Nanobody replacements against a DUF2442 domain

The nanobody covered a mixed surface of strands, loops and helices on a DUF2442 domain-containing protein from a Bacteriovoracaceae bacterium. Acidic side chains lay there among hydrophobic patches and accessible backbone groups. All the complexes described here were modeled, so every binding outcome is a prediction and none was measured.

Target sequence: MKNFILLRIKTFELINYNIIKITLSDNSDYTADISSFQNVYCYPKNDSEWNQALIGEFQTDIQWPCGFDIHLDQIAGLALKQSA

Starting nanobody: EVQLVESGGGLVQAGGSLRLSCAASGRTFSDLAMGWFRQAPGKERTFVARIWTDGSRTYYADSVKGRFTISRDNAKNTVYLQMNSLKPEDTAIYYCAAKDPLSYNSQFEYWGQGTQVTVSS

Co-folded model of the target and the binder:
Amino acid sequence: MKNFILLRIKTFELINYNIIKITLSDNSDYTADISSFQNVYCYPKNDSEWNQALIGEFQTDIQWPCGFDIHLDQIAGLALKQSA
Amino acid sequence: EVQLVESGGGLVQAGGSLRLSCAASGRTFSDLAMGWFRQAPGKERTFVARIWTDGSRTYYADSVKGRFTISRDNAKNTVYLQMNSLKPEDTAIYYCAAKDPLSYNSQFEYWGQGTQVTVSS
């Protein structure tokens, strides 16, 4: 069972609108479609907002300036569910 | 629990300036990311600015970039929004917001009551 509690986001890549790949501090990577969050009030509304993503202050989430954040555990969880 | 109280709103002519303040209480302010949002009549609340817990990075909506500056004073438990070159389209209720940057919530968690800013032409 993988323990994400000590892991940090090292890098990320925006594959397409709604689709993000993160690489963690142990060099594992996860690619997820995060469109299940589209109904969150602050979700990036278009490619322009989507492309402004940044690694958060403590490297545990990805942040969009529009106010939407998603934790590495949430991305990894979606990636694993989507690859099963 | 976090309580946030905004102040500094008011009526100002286009081209003018205002400085908003938001005082925080209830938990350690230096552990919270802070932001400003605004809501114009009949519209959804929208992002204005965000600042990291230590003040080292700031983000701005494109519509205010270069005109507004977010800052924080962790010793005074206060976040500020300096608004310059104000336009009528900046007219809105301005809300202070806070977030634990380690939480799983995708949105800001704590909100003030808002302060009205009105920019006359």
């Amino acid at each position: 069972m993988k323990n994400f509690i000590l892991l940090r986001i090292k890098t990320f890549e925006l594959i397409n609108y709604n689709i993000i790949k993160i690489t963690l501090s142990d060099n594992s990577d996860y690619t997820a479609d995060i469109s299940s969050f589209q109904n969150v009030y602050c979700y990036p509304k278009n490619d322009s907002e989507w492309n402004q993503a940044l690694i958060g202050e403590f490297q545990t989430d990805i942040q969009w300036p529009c106010g939407f954040d998603i934790h590495l555990d949430q991305i990894a969880g979606l990636a694993l569910k989507q690859s099963a | 629990e976090v309580q946030l109280v905004e102040s500094g709103g008011g009526l100002v002519q286009a081209g003018g300036s205002l400085r908003l303040s938001c005082a925080a209480s209830g938990r350690t302010f230096s552990d919270l990311a802070m932001g400003w949002f605004r809501q114009a009549p009949g519209k959804e609340r929208t992002f204005v600015a965000r600042i990291w817990t230590d003040g080292s990075r700031t983000y701005y909506a494109d519509s205010v970039k270069g005109r507004f500056t977010i800052s924080r004073d962790n010793a005074k438990n206060t976040v500020y929004l300096q608004m310059n070159s104000l336009k009528p389209e900046d007219t809105a209720i301005y809300y202070c917001a806070a977030k634990d940057p380690l939480s799983y919530n995708s949105q800001f968690e704590y909100w003030g009551q808002g302060t009205q800013v009105t920019v006359s032409s």

Numbering runs sequentially along each chain, without an antibody scheme. Replacements were always in the nanobody, and each design was built on and compared with the incumbent, the best design up to that point.

Design 1. R50W, in CDR2, made predicted binding much weaker. The arginine had formed a salt bridge with target D69, whereas tryptophan lay against target Q63 and hydrogen-bonded to the P65 backbone. The pose shifted, and nanobody K99 stopped packing on target D69. The large, rigid ring probably could not fit without displacing the binder.

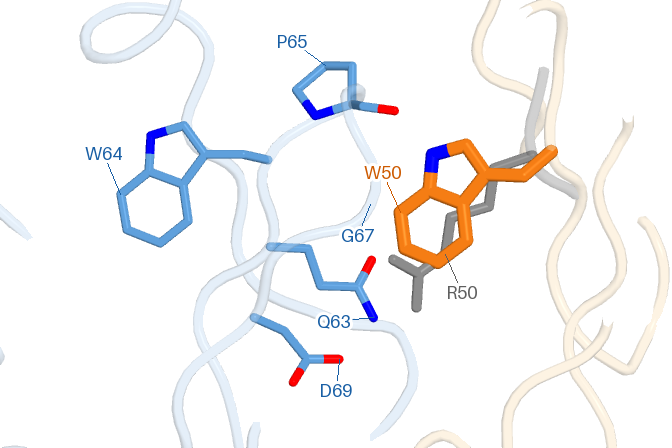
R50W near target Q63, P65 and D69, with the old side chain gray, the new one orange and target residues blue. Throughout, dashed lines are the polar contacts of just the one model drawn; a bond that most other predictions lack is treated as absent in the text.

Design 2. D54Y in CDR2 and Y104Q in CDR3 were together predicted to diminish binding sharply. Nanobody D54 had sat near the like-charged target E57, while Y104 had rested on target H71, D73 and Q74 and hydrogen-bonded to D73. The variant had no reliable pose, and neither replacement could be singled out.

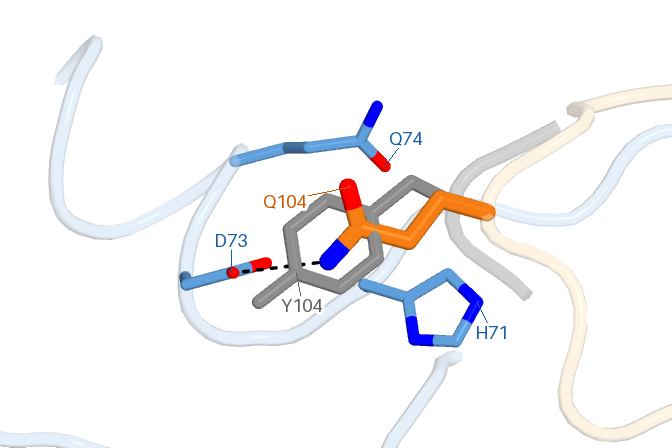
Y104Q beside target H71, D73 and Q74.

Design 3. L102F, in CDR3, left predicted binding about the same. Phenylalanine packed against target F58 just as leucine had, so either hydrophobic side chain seemed adequate there. Nanobody Y59 lost its hydrogen bond to target Q63, and the starting design remained the incumbent.

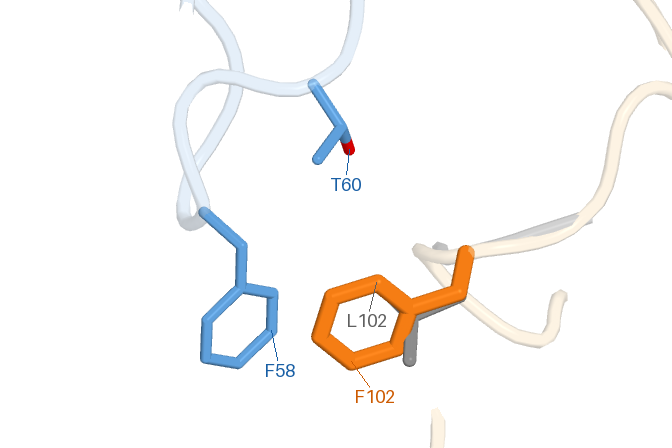
L102F with target F58 and T60.

Design 4. With R50Q and the CDR3 replacement S106R, predicted binding was far weaker. R50 had paired with target D69, and S106 had nestled against target F68 while hydrogen-bonding to the D69 backbone. Arginine may have been too large for such a close approach, but the pose was uncertain and R50Q could also have been responsible.

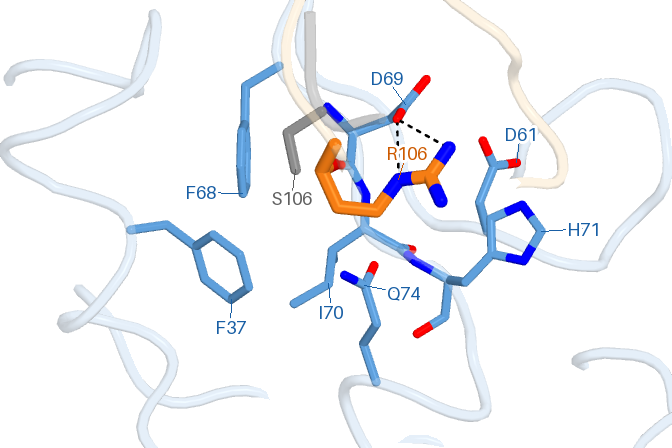
S106R among target D61, F68, D69 and H71.

Design 5. D54R with Q107R, in CDR3, was predicted to diminish binding greatly. On paper, a positive charge at position 54 should have complemented target E57, while the other arginine replaced a glutamine lying against target V40. No dependable complex emerged, so contacts could not explain the result.

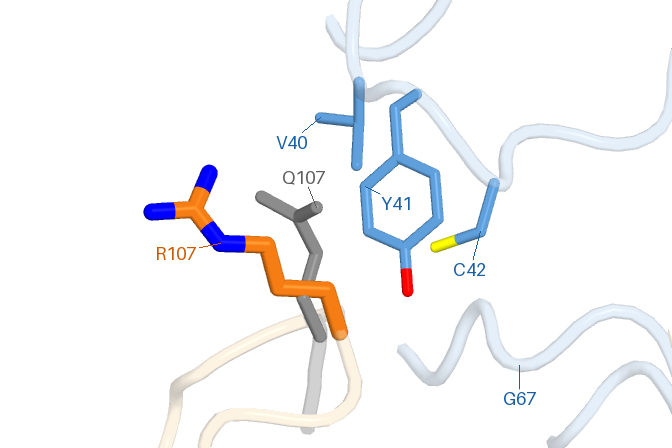
Q107R near target V40, Y41, C42 and G67.

Design 6. W52R, in CDR2, gave much weaker predicted binding. Tryptophan had covered target G56 and E57 and hydrogen-bonded to Q63. Arginine still touched E57 and bonded to the target's I55 backbone, but both it and nanobody Y59 lacked hydrogen bonds to Q63. A flexible chain was apparently a poor substitute for the broad ring.

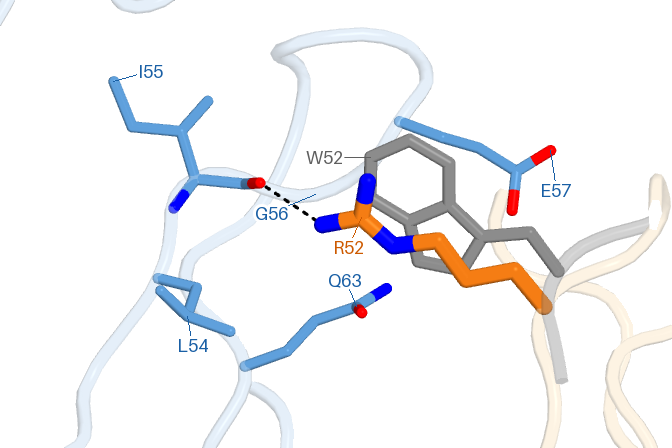
W52R beside target I55, G56, E57 and Q63.

Design 7. Combining W52R with P101R, in CDR3, also left predicted binding far weaker. Besides the tryptophan, this removed a proline that had leaned on target F58 and may have stiffened the loop. The pose was unresolved, and since W52R was already costly alone, the effect of P101R stayed unknown.

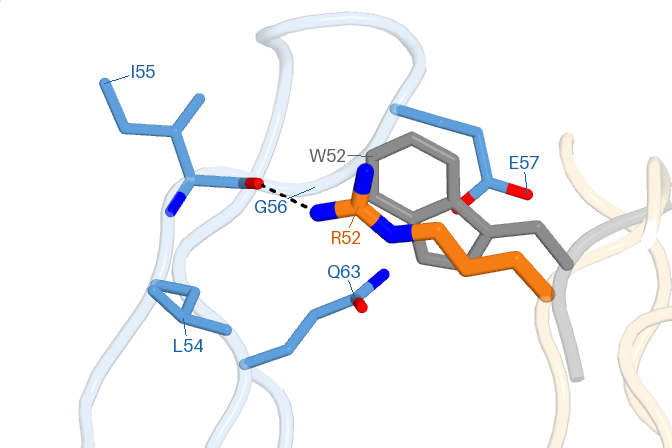
W52R with target L54, G56, E57 and Q63.

Design 8. F108I, in CDR3, was predicted to diminish binding. Isoleucine packed on target G67, which phenylalanine had only grazed, and framework E44 gained a salt bridge to target K45. However, framework R45 and T46 lost their contacts with target Y41. The closer local fit may have disturbed the seating of the framework.

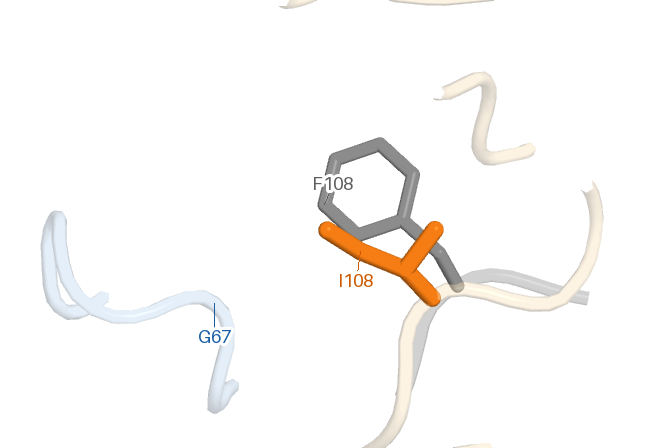
F108I next to target G67.

Design 9. Predicted binding was much weaker with R50M and the CDR3 replacement K99L. The old side chains had each formed a salt bridge with target D69, and the new ones were hydrophobic. Leaving that carboxylate without a positive partner was a plausible cause, although no trustworthy pose was available to support it.

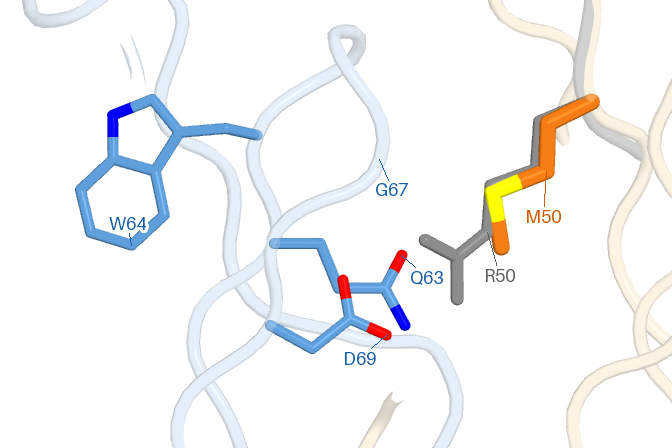
R50M laid onto the earlier design's pose, near target Q63, W64, G67 and D69.

Design 10. R57K in CDR2 with Y104V left predicted binding essentially unchanged. R57 had only brushed target L54, and lysine made no lasting contact. Valine gave up tyrosine's hydrogen bond to target D73 but still packed on H71 and bonded through the backbone to Q74. Framework E44 also paired with target K45. The tyrosine ring seemed dispensable, and the incumbent stayed.

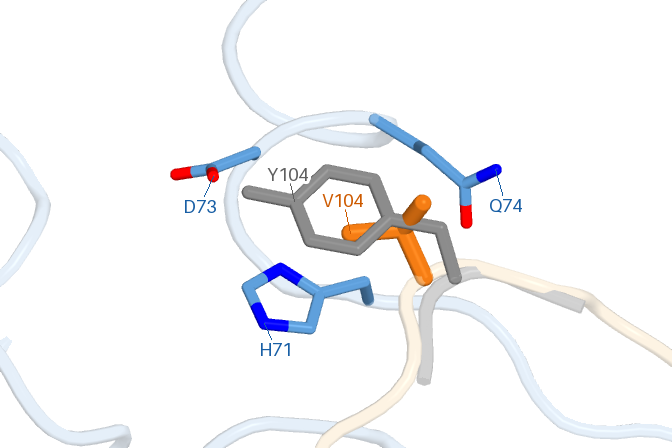
Y104V beside target H71, D73 and Q74.

Design 11. Y59F in CDR2 with Y104R was predicted to boost binding, and this became the incumbent. Phenylalanine kept tyrosine's packing on target L54 and P65 without the hydrogen bond to Q63. Arginine lay along target H71 and Q74 and turned the hydrogen bond with D73 into a salt bridge, a sensible match for an acidic neighbor. Nanobody R50 gained a bond to the target's W64 backbone, while R45 and T46 let go of target Y41. This comparison could not divide the credit.

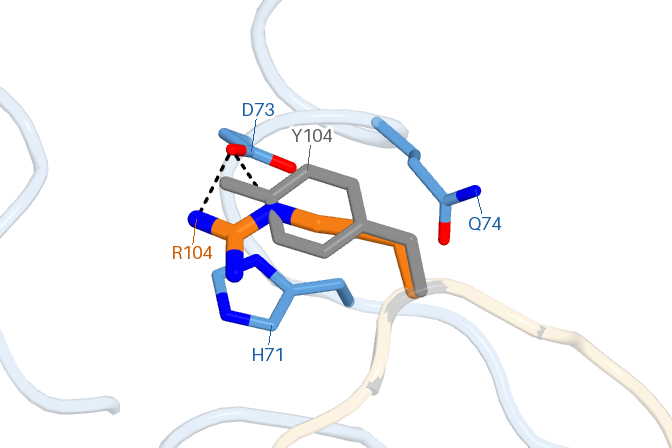
Y104R with target H71, D73 and Q74.

Design 12. R50H made predicted binding much stronger and was carried forward into the new incumbent. Histidine gave up the salt bridge to target D69 and the bond to the W64 backbone, hydrogen-bonding to the P65 backbone instead. Nanobody F37 gained packing on target C42 and W52 on target Q63, and R45 regained its bond to target Y41, though some CDR3 contacts lapsed. Tryptophan had also reached P65, so histidine's advantage probably lay in doing so with a compact ring, while nanobody K99 still paired with D69.

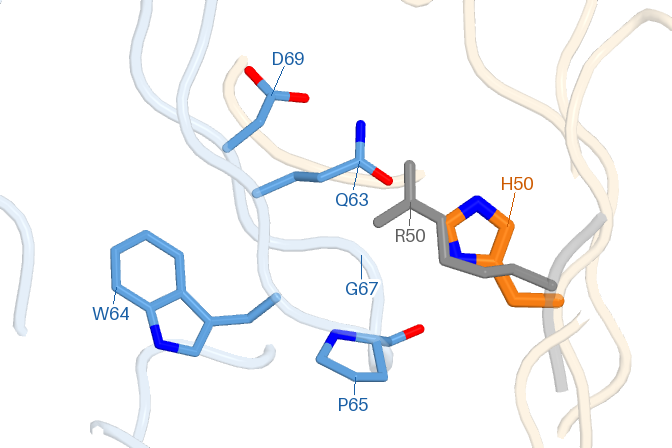
R50H near target Q63, W64, P65 and D69.

Design 13. L102V and S103M, both in CDR3, were predicted to diminish binding substantially. Valine still touched target F58, but methionine lost the backbone hydrogen bond that serine had made to target H71. Nanobody P101 and R104 lost their hydrogen bonds to H71 too, suggesting that one or both replacements had unsettled the loop.

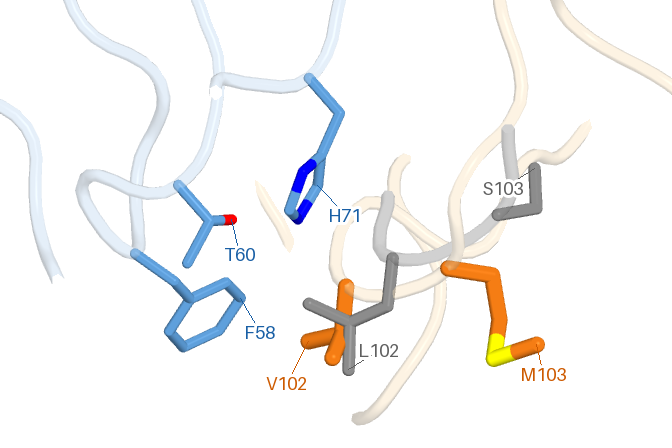
L102V and S103M with target F58, T60 and H71.

Design 14. F59Y with R104S produced far weaker predicted binding. Tyrosine kept the packing on target L54 and P65 and restored the hydrogen bond to Q63. Serine retained none of arginine's side-chain contacts with target H71, D73 and Q74, making only a backbone bond to Q74. The recovered hydroxyl evidently did not compensate.

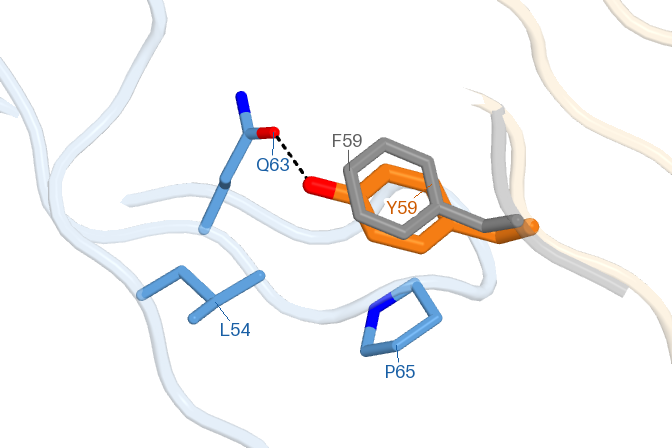
F59Y beside target L54, Q63 and P65.

Design 15. H50R with Q107S was predicted to diminish binding markedly. Arginine recovered its salt bridge to target D69, while serine left target V40 and scarcely reached G67. Nanobody W52 stopped packing on target Q63, and K99 and P101 lost bonds to target G67 and H71, respectively. This agreed with the earlier preference for histidine, though Q107S may have contributed.

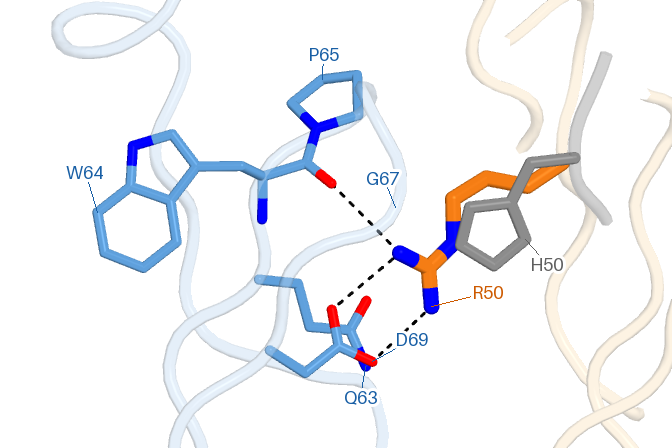
H50R near target W64, P65, G67 and D69.

Design 16. W52R, now on the incumbent carrying H50, F59 and R104, again gave weaker predicted binding. Arginine formed a salt bridge with target E57 and kept a hydrogen bond to Q63, but lost tryptophan's packing on L54 and Q63. Although nanobody R57 moved against target L54, charge pairing apparently could not replace the aromatic surface.

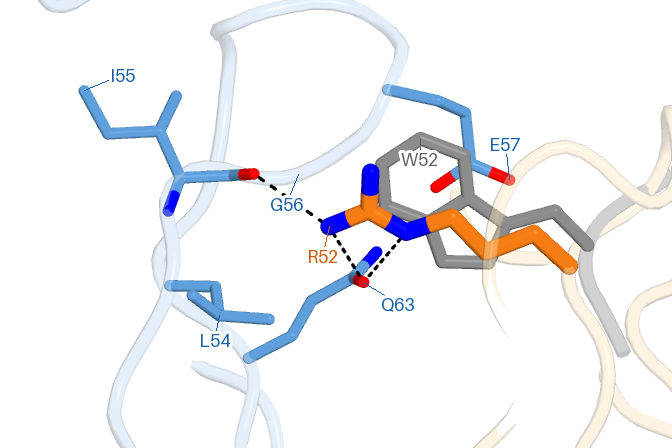
W52R among target L54, I55, G56, E57 and Q63.

Design 17. With F59L and Q107F, predicted binding was much weaker. Leucine touched target P65 but no longer L54. The new phenylalanine packed on target Y41 as well as V40, while framework F37 lost target Y41 and C42 and R45 lost its bond to Y41. Reduced coverage at position 59, crowding at 107 or both could have been responsible.

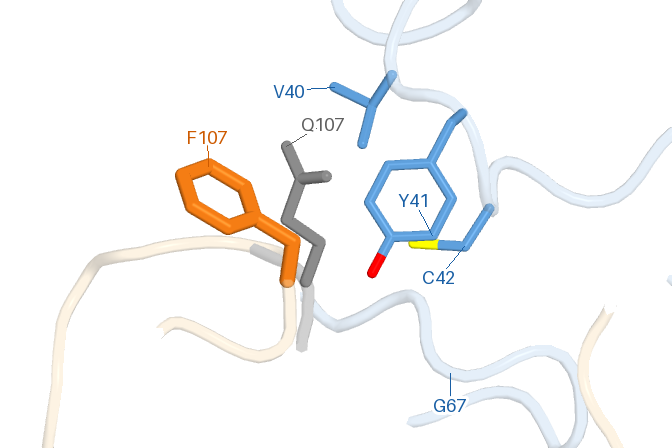
Q107F beside target V40, Y41, C42 and G67.

Design 18. F59I alone was predicted to diminish binding greatly. Like leucine, isoleucine reached target P65 but missed L54. Nanobody W52 also lost its packing on target Q63, though F37 gained contact with target C66. Spanning this patch seemed to require an aromatic ring.

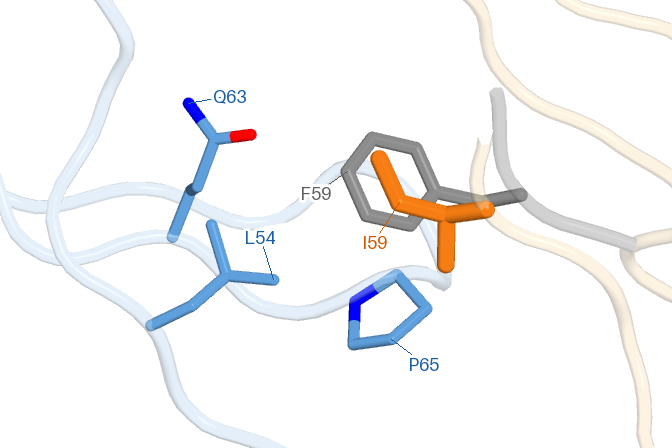
F59I with target L54, Q63 and P65.

Design 19. R104S alone made predicted binding weaker. Serine made only a backbone hydrogen bond to target Q74, lacking arginine's salt bridge to D73 and its contacts with H71. That supported a contribution from arginine. The drop was smaller than in design 14, which suggested that phenylalanine was also preferable to tyrosine at position 59.

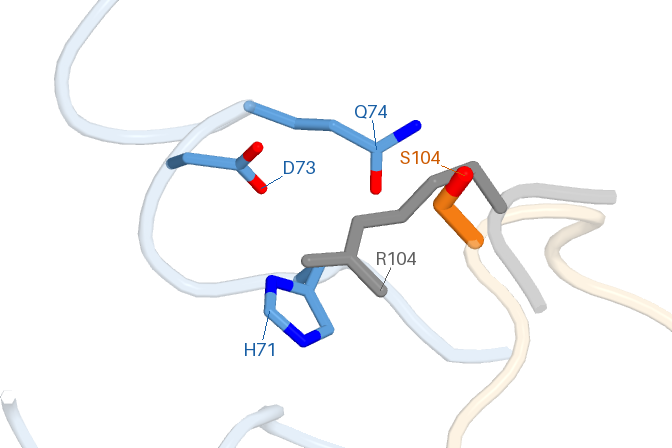
R104S beside target H71, D73 and Q74.

The best design overall was design 12, carrying R50H, Y59F and Y104R. Its modeled interface was confident, and its predicted binding was far stronger than the starting nanobody's.

Final nanobody: EVQLVESGGGLVQAGGSLRLSCAASGRTFSDLAMGWFRQAPGKERTFVAHIWTDGSRTFYADSVKGRFTISRDNAKNTVYLQMNSLKPEDTAIYYCAAKDPLSRNSQFEYWGQGTQVTVSS

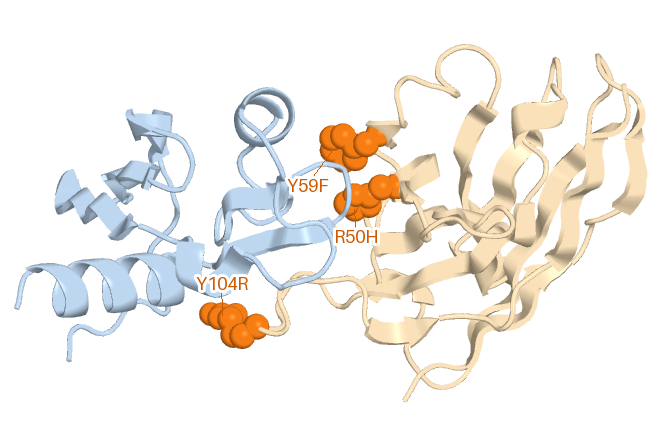
The whole final complex, with the target pale blue, the nanobody pale orange and side chains that differ from the start as orange spheres.

For this target, the predictions favored aromatic coverage from CDR2, with W52 across target L54, G56, E57 and Q63, and F59 spanning target L54 and P65. Position 50 did best with a compact histidine bonded to the target backbone. In CDR3, the favored design paired K99 with target D69 and R104 with target D73, and leucine or phenylalanine at 102 suited target F58. It also kept S103 and S106 close against the target and the framework on target Y41, though these features were never tested in isolation.

The predictions argued against tryptophan at 50, arginine at 52, branched aliphatic residues at 59, serine at 104 and isoleucine at 108. A salt bridge to this acidic surface appeared useful when the surrounding packing survived, and a poor trade when that packing was lost.